Student: Which surface of the target does this nanobody cover?

Tutor: The target is translation initiation factor SUI1 from Nitratifractor. The binder covers a patch of helices and loops where charged side chains surround prolines and leucines. All structures and binding outcomes here are predictions from modelling, not measurements.

Student: The target sequence is: MFEIGAKIDAGWSSDNKQKKKSKSSEDALPPEKHTLKIRLEKRRGKWVTLCSPFRLPREEKSRLLSSLKKELGCGGTFKEETLELQGKRSEELRQALKQRGFSKTN

The starting binder is: QVQLVESGGGLVQAGGSLRLSCAASGFTISNSYAAWYRQAPGKEREWVAAIHASGGSTKYADSVKGRFTISRDNAKNTVYLQMNSLKPEDTAVYYCYVFSKTVYWGQGTQVTVSA

The predicted pose of the binder on its target:
């Protein structure tokens, strides 16, 4: 006897999956509604500062990245929801984000 | 000279309407994130409404949803906040915020809603 089928169709219904599908543009958040986690990783002997998760349109991520790289004098990139900056820059990044309205960080 | 200048504040009776304007000079607001914040006496500044870059999706704080509308006119380089059905709780200094190459804040405009 099998518990079949209905759970697969109905169980993941629906609302949560659809909202996640639209998150890239319609679910963008203003800076103050972000809750960001800053952490450090050591990669091939070098430090990288990571910050996530951002909920911003592509254009806003690009402007944020460019602004931070210029202010902090470092390289960096965005990979999906995660900002990555070269070096050990947790406190510098926290202050720069706060100045831009991202006031909730660890 | 780079600046944001708010206007359109004033005194209004509850239930009334005001339209705030935020004019940018020295930079272009098209494809920029723009927002309105407010600060009531004795309270922290709070986010009210935002219009995102590209596509222009809008977001609102729960306390103003359905009553306030943010918009942007790229030709006039101006962001607006249409405030309808105003309540005494909406009394505050309203600030414009734009993130272009960097963050810009306006100086604020007072809105006072009397009972």
């Amino acid at each position: 006897m099998f518990e079949i089928g209905a759970k697969i169709d109905a169980g993941w219904s629906s609302d949560n999956k659809q909202k996640k599908k639209s998150k890239s543009s319609e679910d963008a958040l203003p800076p103050e509604k972000h809750t960001l986690k800053i952490r450090l990783e050591k990669r091939r002997g070098k430090w990288v500062t990571l910050c996530s998760p951002f909920r911003l349109p592509r254009e806003e991520k690009s402007r944020l990245l460019s602004s931070l790289k210029k202010e902090l004098g470092c390289g960096g990139t965005f990979k999906e929801e995660t900002l990555e900056l070269q070096g050990k820059r947790s406190e510098e990044l926290r202050q720069a984000l706060k100045q831009r309205g991202f006031s909730k960080t660890n | 000279q780079v600046q944001l200048v708010e206007s359109g504040g004033g005194l209004v009776q509850a239930g009334g309407s005001l339209r705030l304007s935020c004019a940018a000079s020295g930079f272009t607001i098209s494809n920029s994130y723009a927002a309105w914040y407010r600060q009531a006496p004795g309270k922290e500044r709070e986010w009210v409404a935002a219009i995102h870059a590209s596509g222009g999706s809008t977001k609102y704080a729960d306390s103003v949803k359905g009553r306030f509308t943010i918009s942007r006119d790229n030709a006039k380089n101006t962001v607006y906040l249409q405030m309808n059905s105003l309540k005494p709780e909406d009394t505050a200094v309203y600030y414009c915020y734009v993130f272009s190459k960097t963050v810009y804040w306006g100086q604020g405009t007072q809105v006072t809603v009397s009972a």

In the binder's CDR2 loop, K59 hydrogen-bonds to the backbone of target E26. How does K59I change affinity?

Tutor: It probably lowers it sharply, and the variant has no dependable binding pose. Isoleucine's side chain cannot donate a hydrogen bond, which may be the cause. The starting design remains the parent, meaning the best design so far, on which each variant is built.

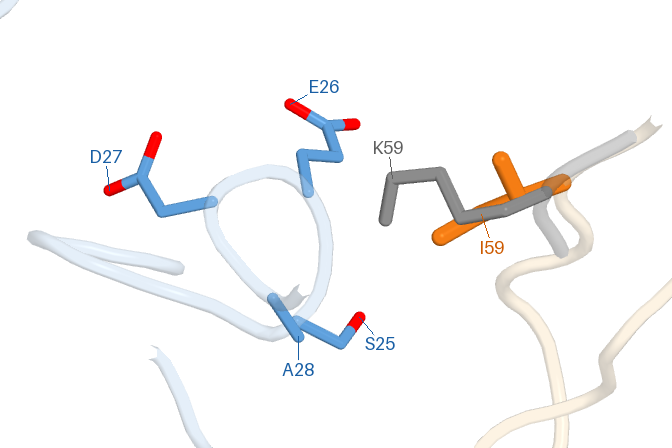
K59I is shown with the old side chain in gray, the new one in orange, and target S25, E26, D27 and A28 in blue. In every panel, a dashed line is a polar contact in that particular model; a bond that most other predictions lack is treated as absent in the text.

Student: N31 in CDR1 has a backbone hydrogen bond with target R63. Were the binder to carry N31Y, how would it fare?

Tutor: Likely on par with the parent, so N31 stays. The binder adopts a different pose, in which the tyrosine finds no lasting partner. The tie therefore says little about how a ring suits the original site.

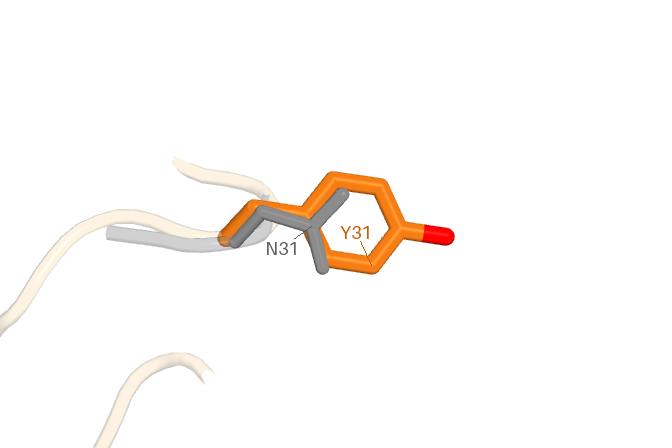
N31Y is shown with the parent laid onto the new pose and no target residue near enough to draw.

Student: K101 in CDR3 only grazes target R63 and S67. How would you describe the impact of K101D?

Tutor: Positive, most likely, and this variant becomes the parent. The aspartate merely brushes target S67, so no new bond explains the gain. Plausibly, a negative charge is more welcome than a positive one near target R63 and K70.

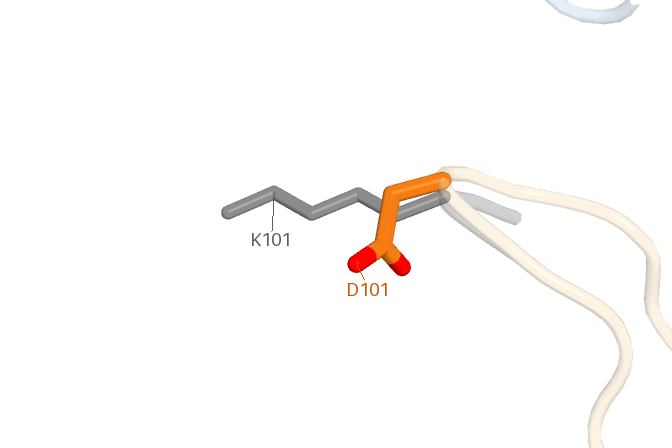
K101D is shown with no target residue near enough to draw.

Student: Y33 in CDR1 rests against target P30, P31 and E60. Would Y33R be preferred over the parent?

Tutor: No, the parent is predicted to bind far better. The variant finds no convincing pose. Arginine could in principle pair with target E60, but it presumably cannot replace an aromatic ring lying against prolines.

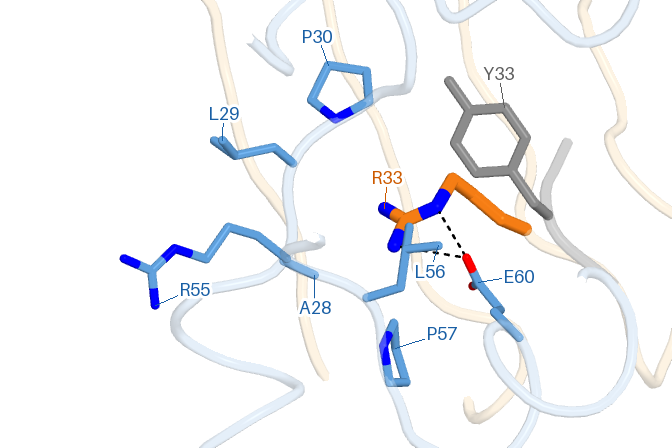
Y33R is shown with target residues including L29, P30, P57 and E60.

Student: In which direction does Y33D, replacing that same ring with an acid, push binding?

Tutor: Steeply downward, by prediction, with no reliable placement on the target. Aspartate probably gives up the proline packing while bringing a like charge close to target E60.

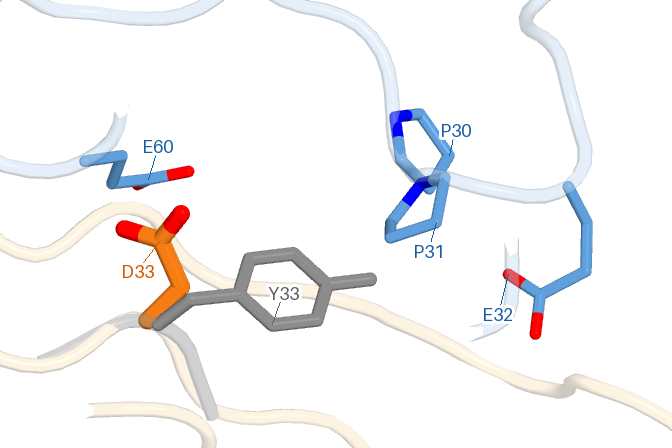
Y33D is laid onto the parent's pose beside target P30, P31, E32 and E60.

Student: F99 in CDR3 lies against target L64, S67 and R100. Does the F99L variant hold on more tightly?

Tutor: In the model, yes, and F99L joins K101D in the parent. Leucine keeps only the packing against target L64. Elsewhere, binder Y97 now leans on target R100 and binder D101 forms a salt bridge with target K70, though binder W47 loses target K33. The smaller side chain may let its neighbours settle closer.

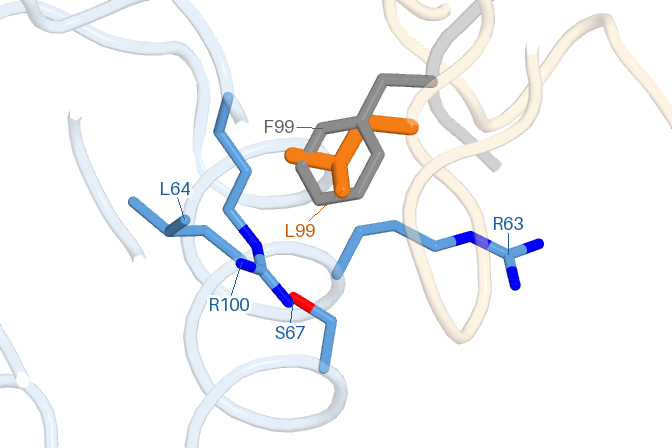
F99L is shown with target R63, L64, S67 and R100.

Student: A50 in CDR2 just reaches target P30. What does A50W do to affinity?

Tutor: It probably lowers it greatly. No trustworthy pose emerges, perhaps because tryptophan is too bulky for the space. A light contact need not mean there is a cavity to fill.

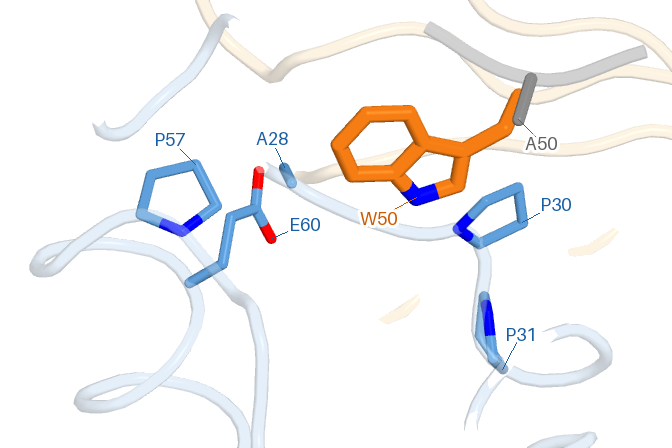
A50W is shown with target A28, P30, P31, P57 and E60.

Student: A53 in CDR2 sits against target E60 and makes a backbone hydrogen bond to it. How would a binder carrying A53N fare?

Tutor: Likely much worse than the parent. The hydrogen bond survives, but the packing goes. Binder W47, H52 and K59 also lose their packing against target E32, L29 and P30, respectively, suggesting that the larger side chain nudges this whole face away.

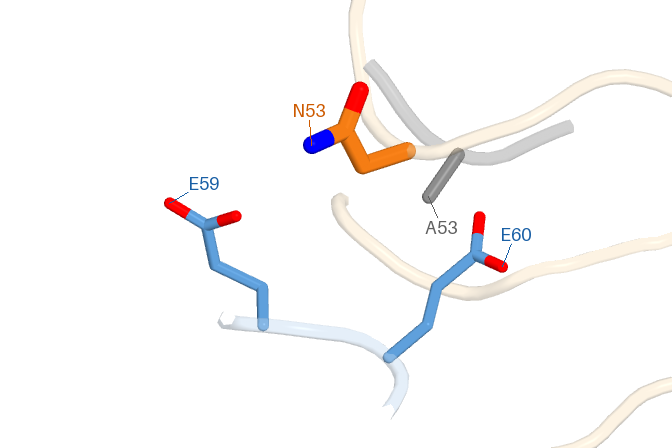
A53N is shown with target E59 and E60.

Student: What is the impact of Y33E, at the ring that meets target P30, P31 and E60?

Tutor: Strongly negative, most likely, and the pose is uncertain. Glutamate reaches further than aspartate but seems to share its problems: no ring, and a negative charge beside target E60.

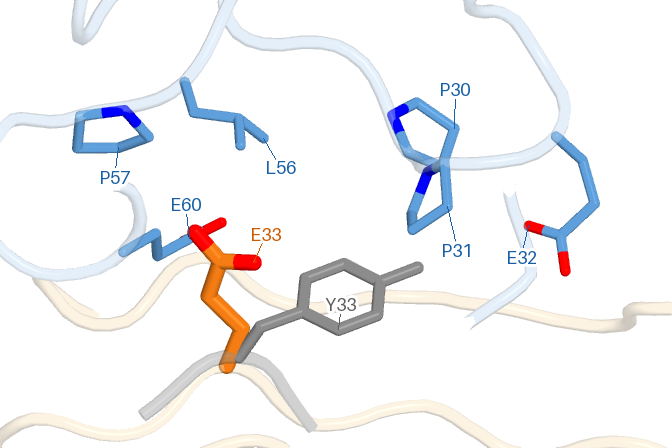
Y33E is laid onto the parent's pose near target residues including P30, P31 and E60.

Student: The parent's L99 nestles against target L64. Would L99M be preferred?

Tutor: No, the parent is expected to bind better. Methionine only skims target R63, L64, S67 and R100, and the salt bridge from binder D101 to target K70 disappears. Leucine's compact, branched shape may matter as well as its hydrophobicity.

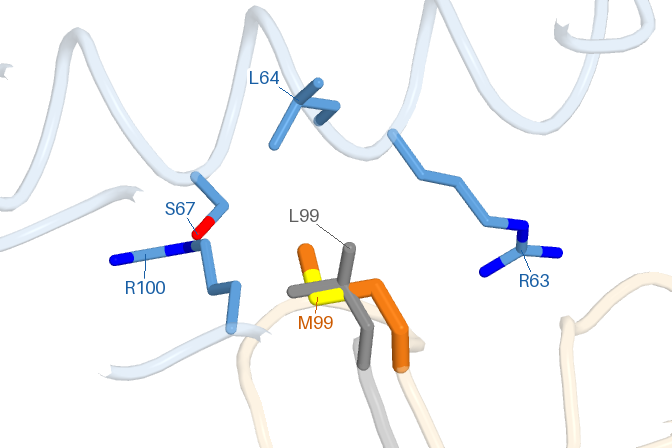
L99M is shown with target R63, L64, S67 and R100.

Student: Back at binder N31, with its backbone bond to target R63, which way does N31I push binding?

Tutor: Far downward, in the prediction. Yet isoleucine keeps that bond and adds packing against target R63, so the contacts do not explain the loss.

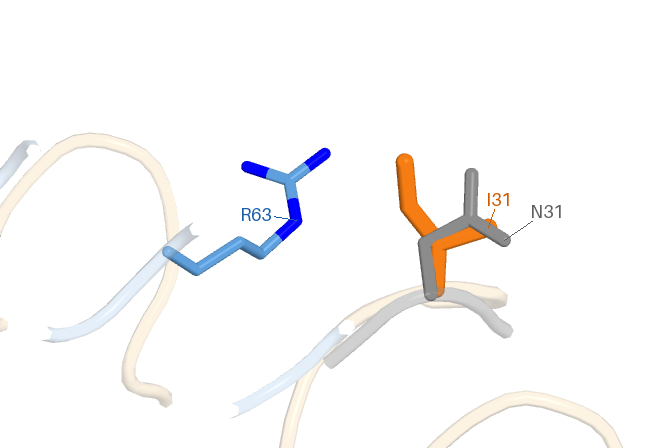
N31I is shown with target R63.

Student: Y33A leaves a methyl group where the ring meets target P30, P31 and E60. Does this variant hold on more tightly?

Tutor: Seemingly not; its predicted grip loosens drastically, and it has no settled pose. Alanine is uncharged, so the missing tyrosine is the simplest explanation for all the losses at this position.

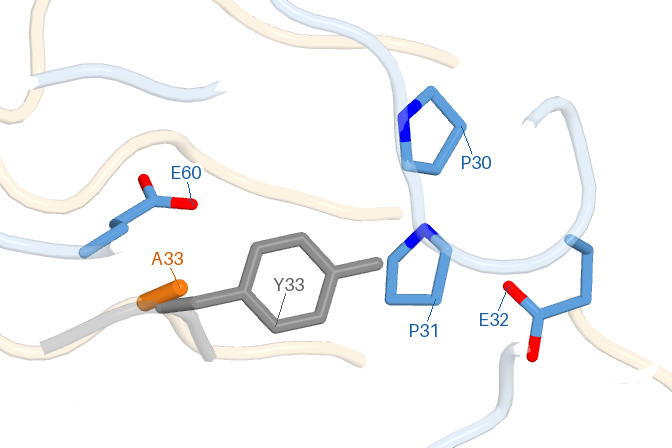
Y33A is laid onto the parent's pose beside target P30, P31, E32 and E60.

Student: How does L99S, at the leucine touching target L64, change affinity?

Tutor: It probably lowers it a great deal. Serine only grazes target R63, while binder Y33 loses its packing against target P30, and binder H52 against target L29. A small polar group presumably leaves target L64 uncovered and unsettles the wider fit.

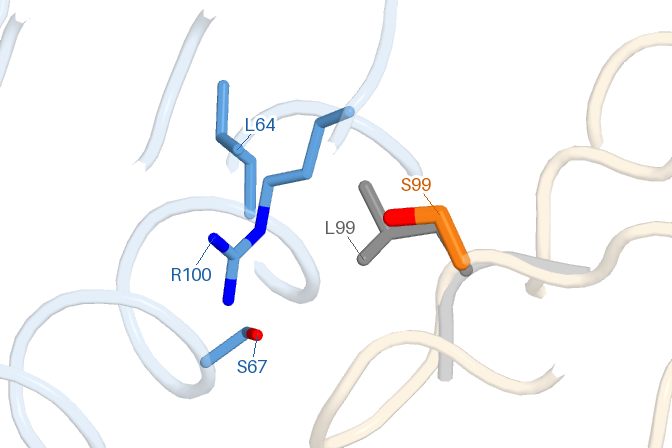
L99S is shown with target L64, S67 and R100.

Student: S57 in CDR2 has only a glancing contact with target S25. How would the binder fare with S57G?

Tutor: Likely better than the parent, so S57G is carried forward. Glycine makes no persistent contact, and binder Y33 loses its packing against target P30, so the contacts offer no explanation. Glycine might let the loop take a more comfortable shape.

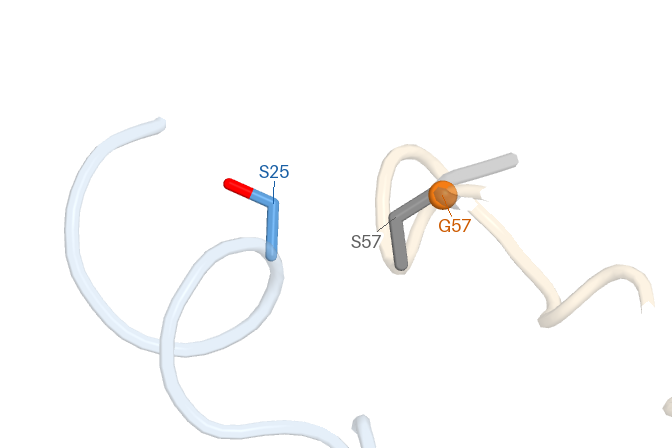
S57G is shown with target S25.

Student: S32 in CDR1 hydrogen-bonds to target R63. How would you describe the effect of S32N?

Tutor: Positive, most likely, and the mutation enters the parent. Asparagine also bonds to target R63. Binder N31 and S100 lose their hydrogen bonds to that arginine, while N31 gains packing against target E59. The longer side chain may meet the arginine more favorably, though the trade is hard to read.

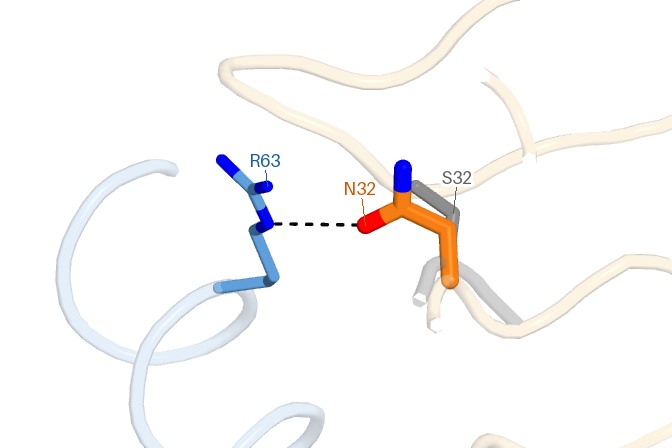
S32N is shown with target R63.

Student: H52 in CDR2 fits against target A28, L29 and E60, and hydrogen-bonds to that glutamate. Would H52R be preferred?

Tutor: No, the parent is predicted to bind better. Arginine forms a salt bridge with target E32, but in a different pose. That pairing apparently does not make up for histidine's snug fit.

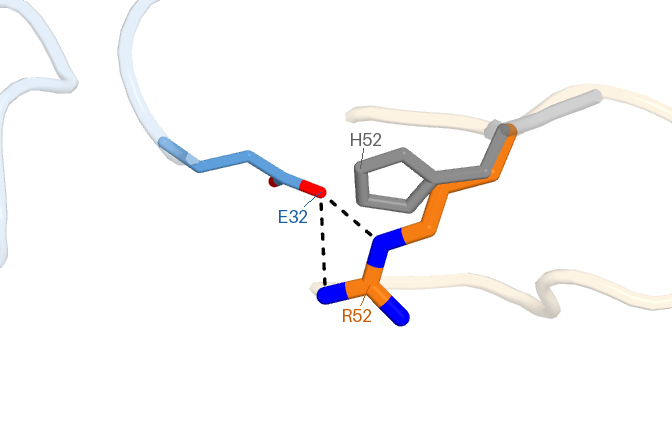
H52R is shown with target E32 and the parent laid onto the new pose.

Student: Binder N32 hydrogen-bonds to target R63. In which direction does N32D push binding?

Tutor: Nowhere much; predicted binding stays put, and N32 is kept. Aspartate makes a salt bridge with target R63, and binder S100 regains its bond there, but binder N31 loses its packing against target E59. These changes may cancel.

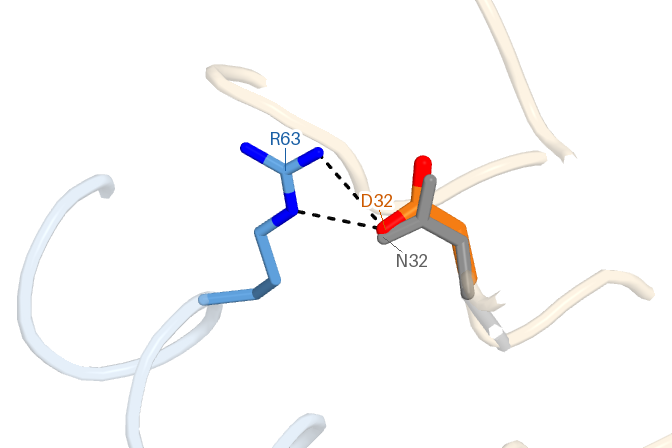
N32D is shown with target R63.

Student: With N32E replacing that same partner of target R63, does the binder hold on more tightly?

Tutor: Seemingly not; its modelled grip stays similar, and the parent stands. Glutamate lies against target R63 and forms a salt bridge with it, while binder N31 again loses target E59. Charge seems to bring no net advantage over a neutral hydrogen bond here.

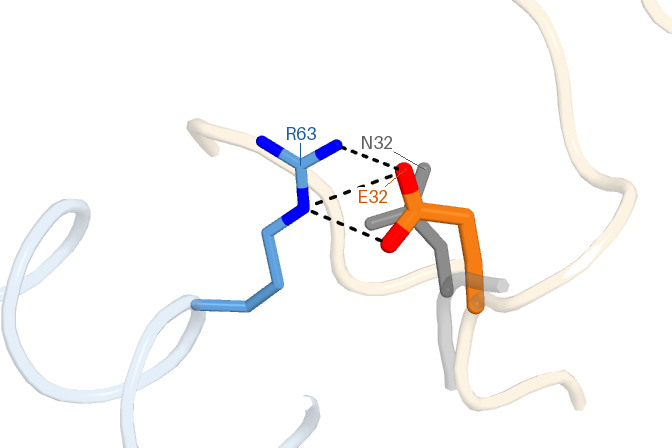
N32E is shown with target R63.

Student: Which design comes out best overall?

Tutor: S32N/S57G/F99L/K101D, which has a confidently modelled interface and is predicted to bind far better than the start. Its sequence is: QVQLVESGGGLVQAGGSLRLSCAASGFTISNNYAAWYRQAPGKEREWVAAIHASGGGTKYADSVKGRFTISRDNAKNTVYLQMNSLKPEDTAVYYCYVLSDTVYWGQGTQVTVSA

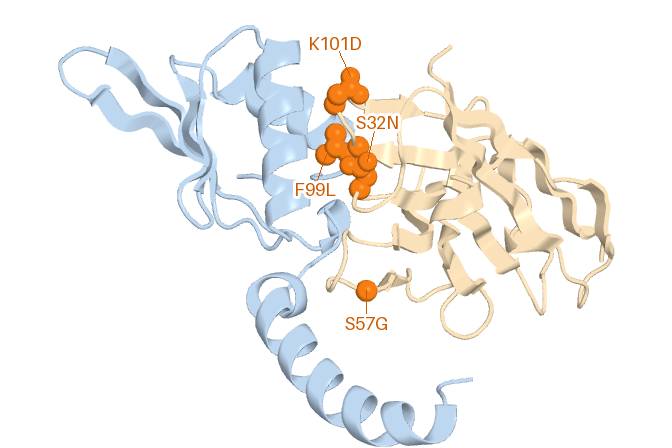
The final complex is shown with the target in pale blue, the binder in pale orange and S32N/S57G/F99L/K101D as orange spheres.

Student: So what does this target want from a binder?

Tutor: The predictions favor a close fit around target E60 and the stretch from A28 to P31. The binder supplies it with the aromatic Y33, the hydrogen-bonding H52, small alanines at 50 and 53, and K59, which in the final design bonds to the backbone of target A28. Binder Y37 and W47 meet target E32, and binder Y97 and V103 meet target R100, though no variant tests them.

Along the helix bearing target R63, L64 and K70, they favor asparagine or an acid at binder position 32 for the arginine, leucine at 99 for the leucine, and aspartate at 101 for the lysine. In CDR2, they prefer glycine to serine at 57.

They argue against replacing binder Y33, enlarging A50 or A53, and putting isoleucine at 31 or 59, arginine at 52, or methionine or serine at 99. An added contact or salt bridge does not by itself improve predicted binding, so judge each by what happens to the surrounding fit.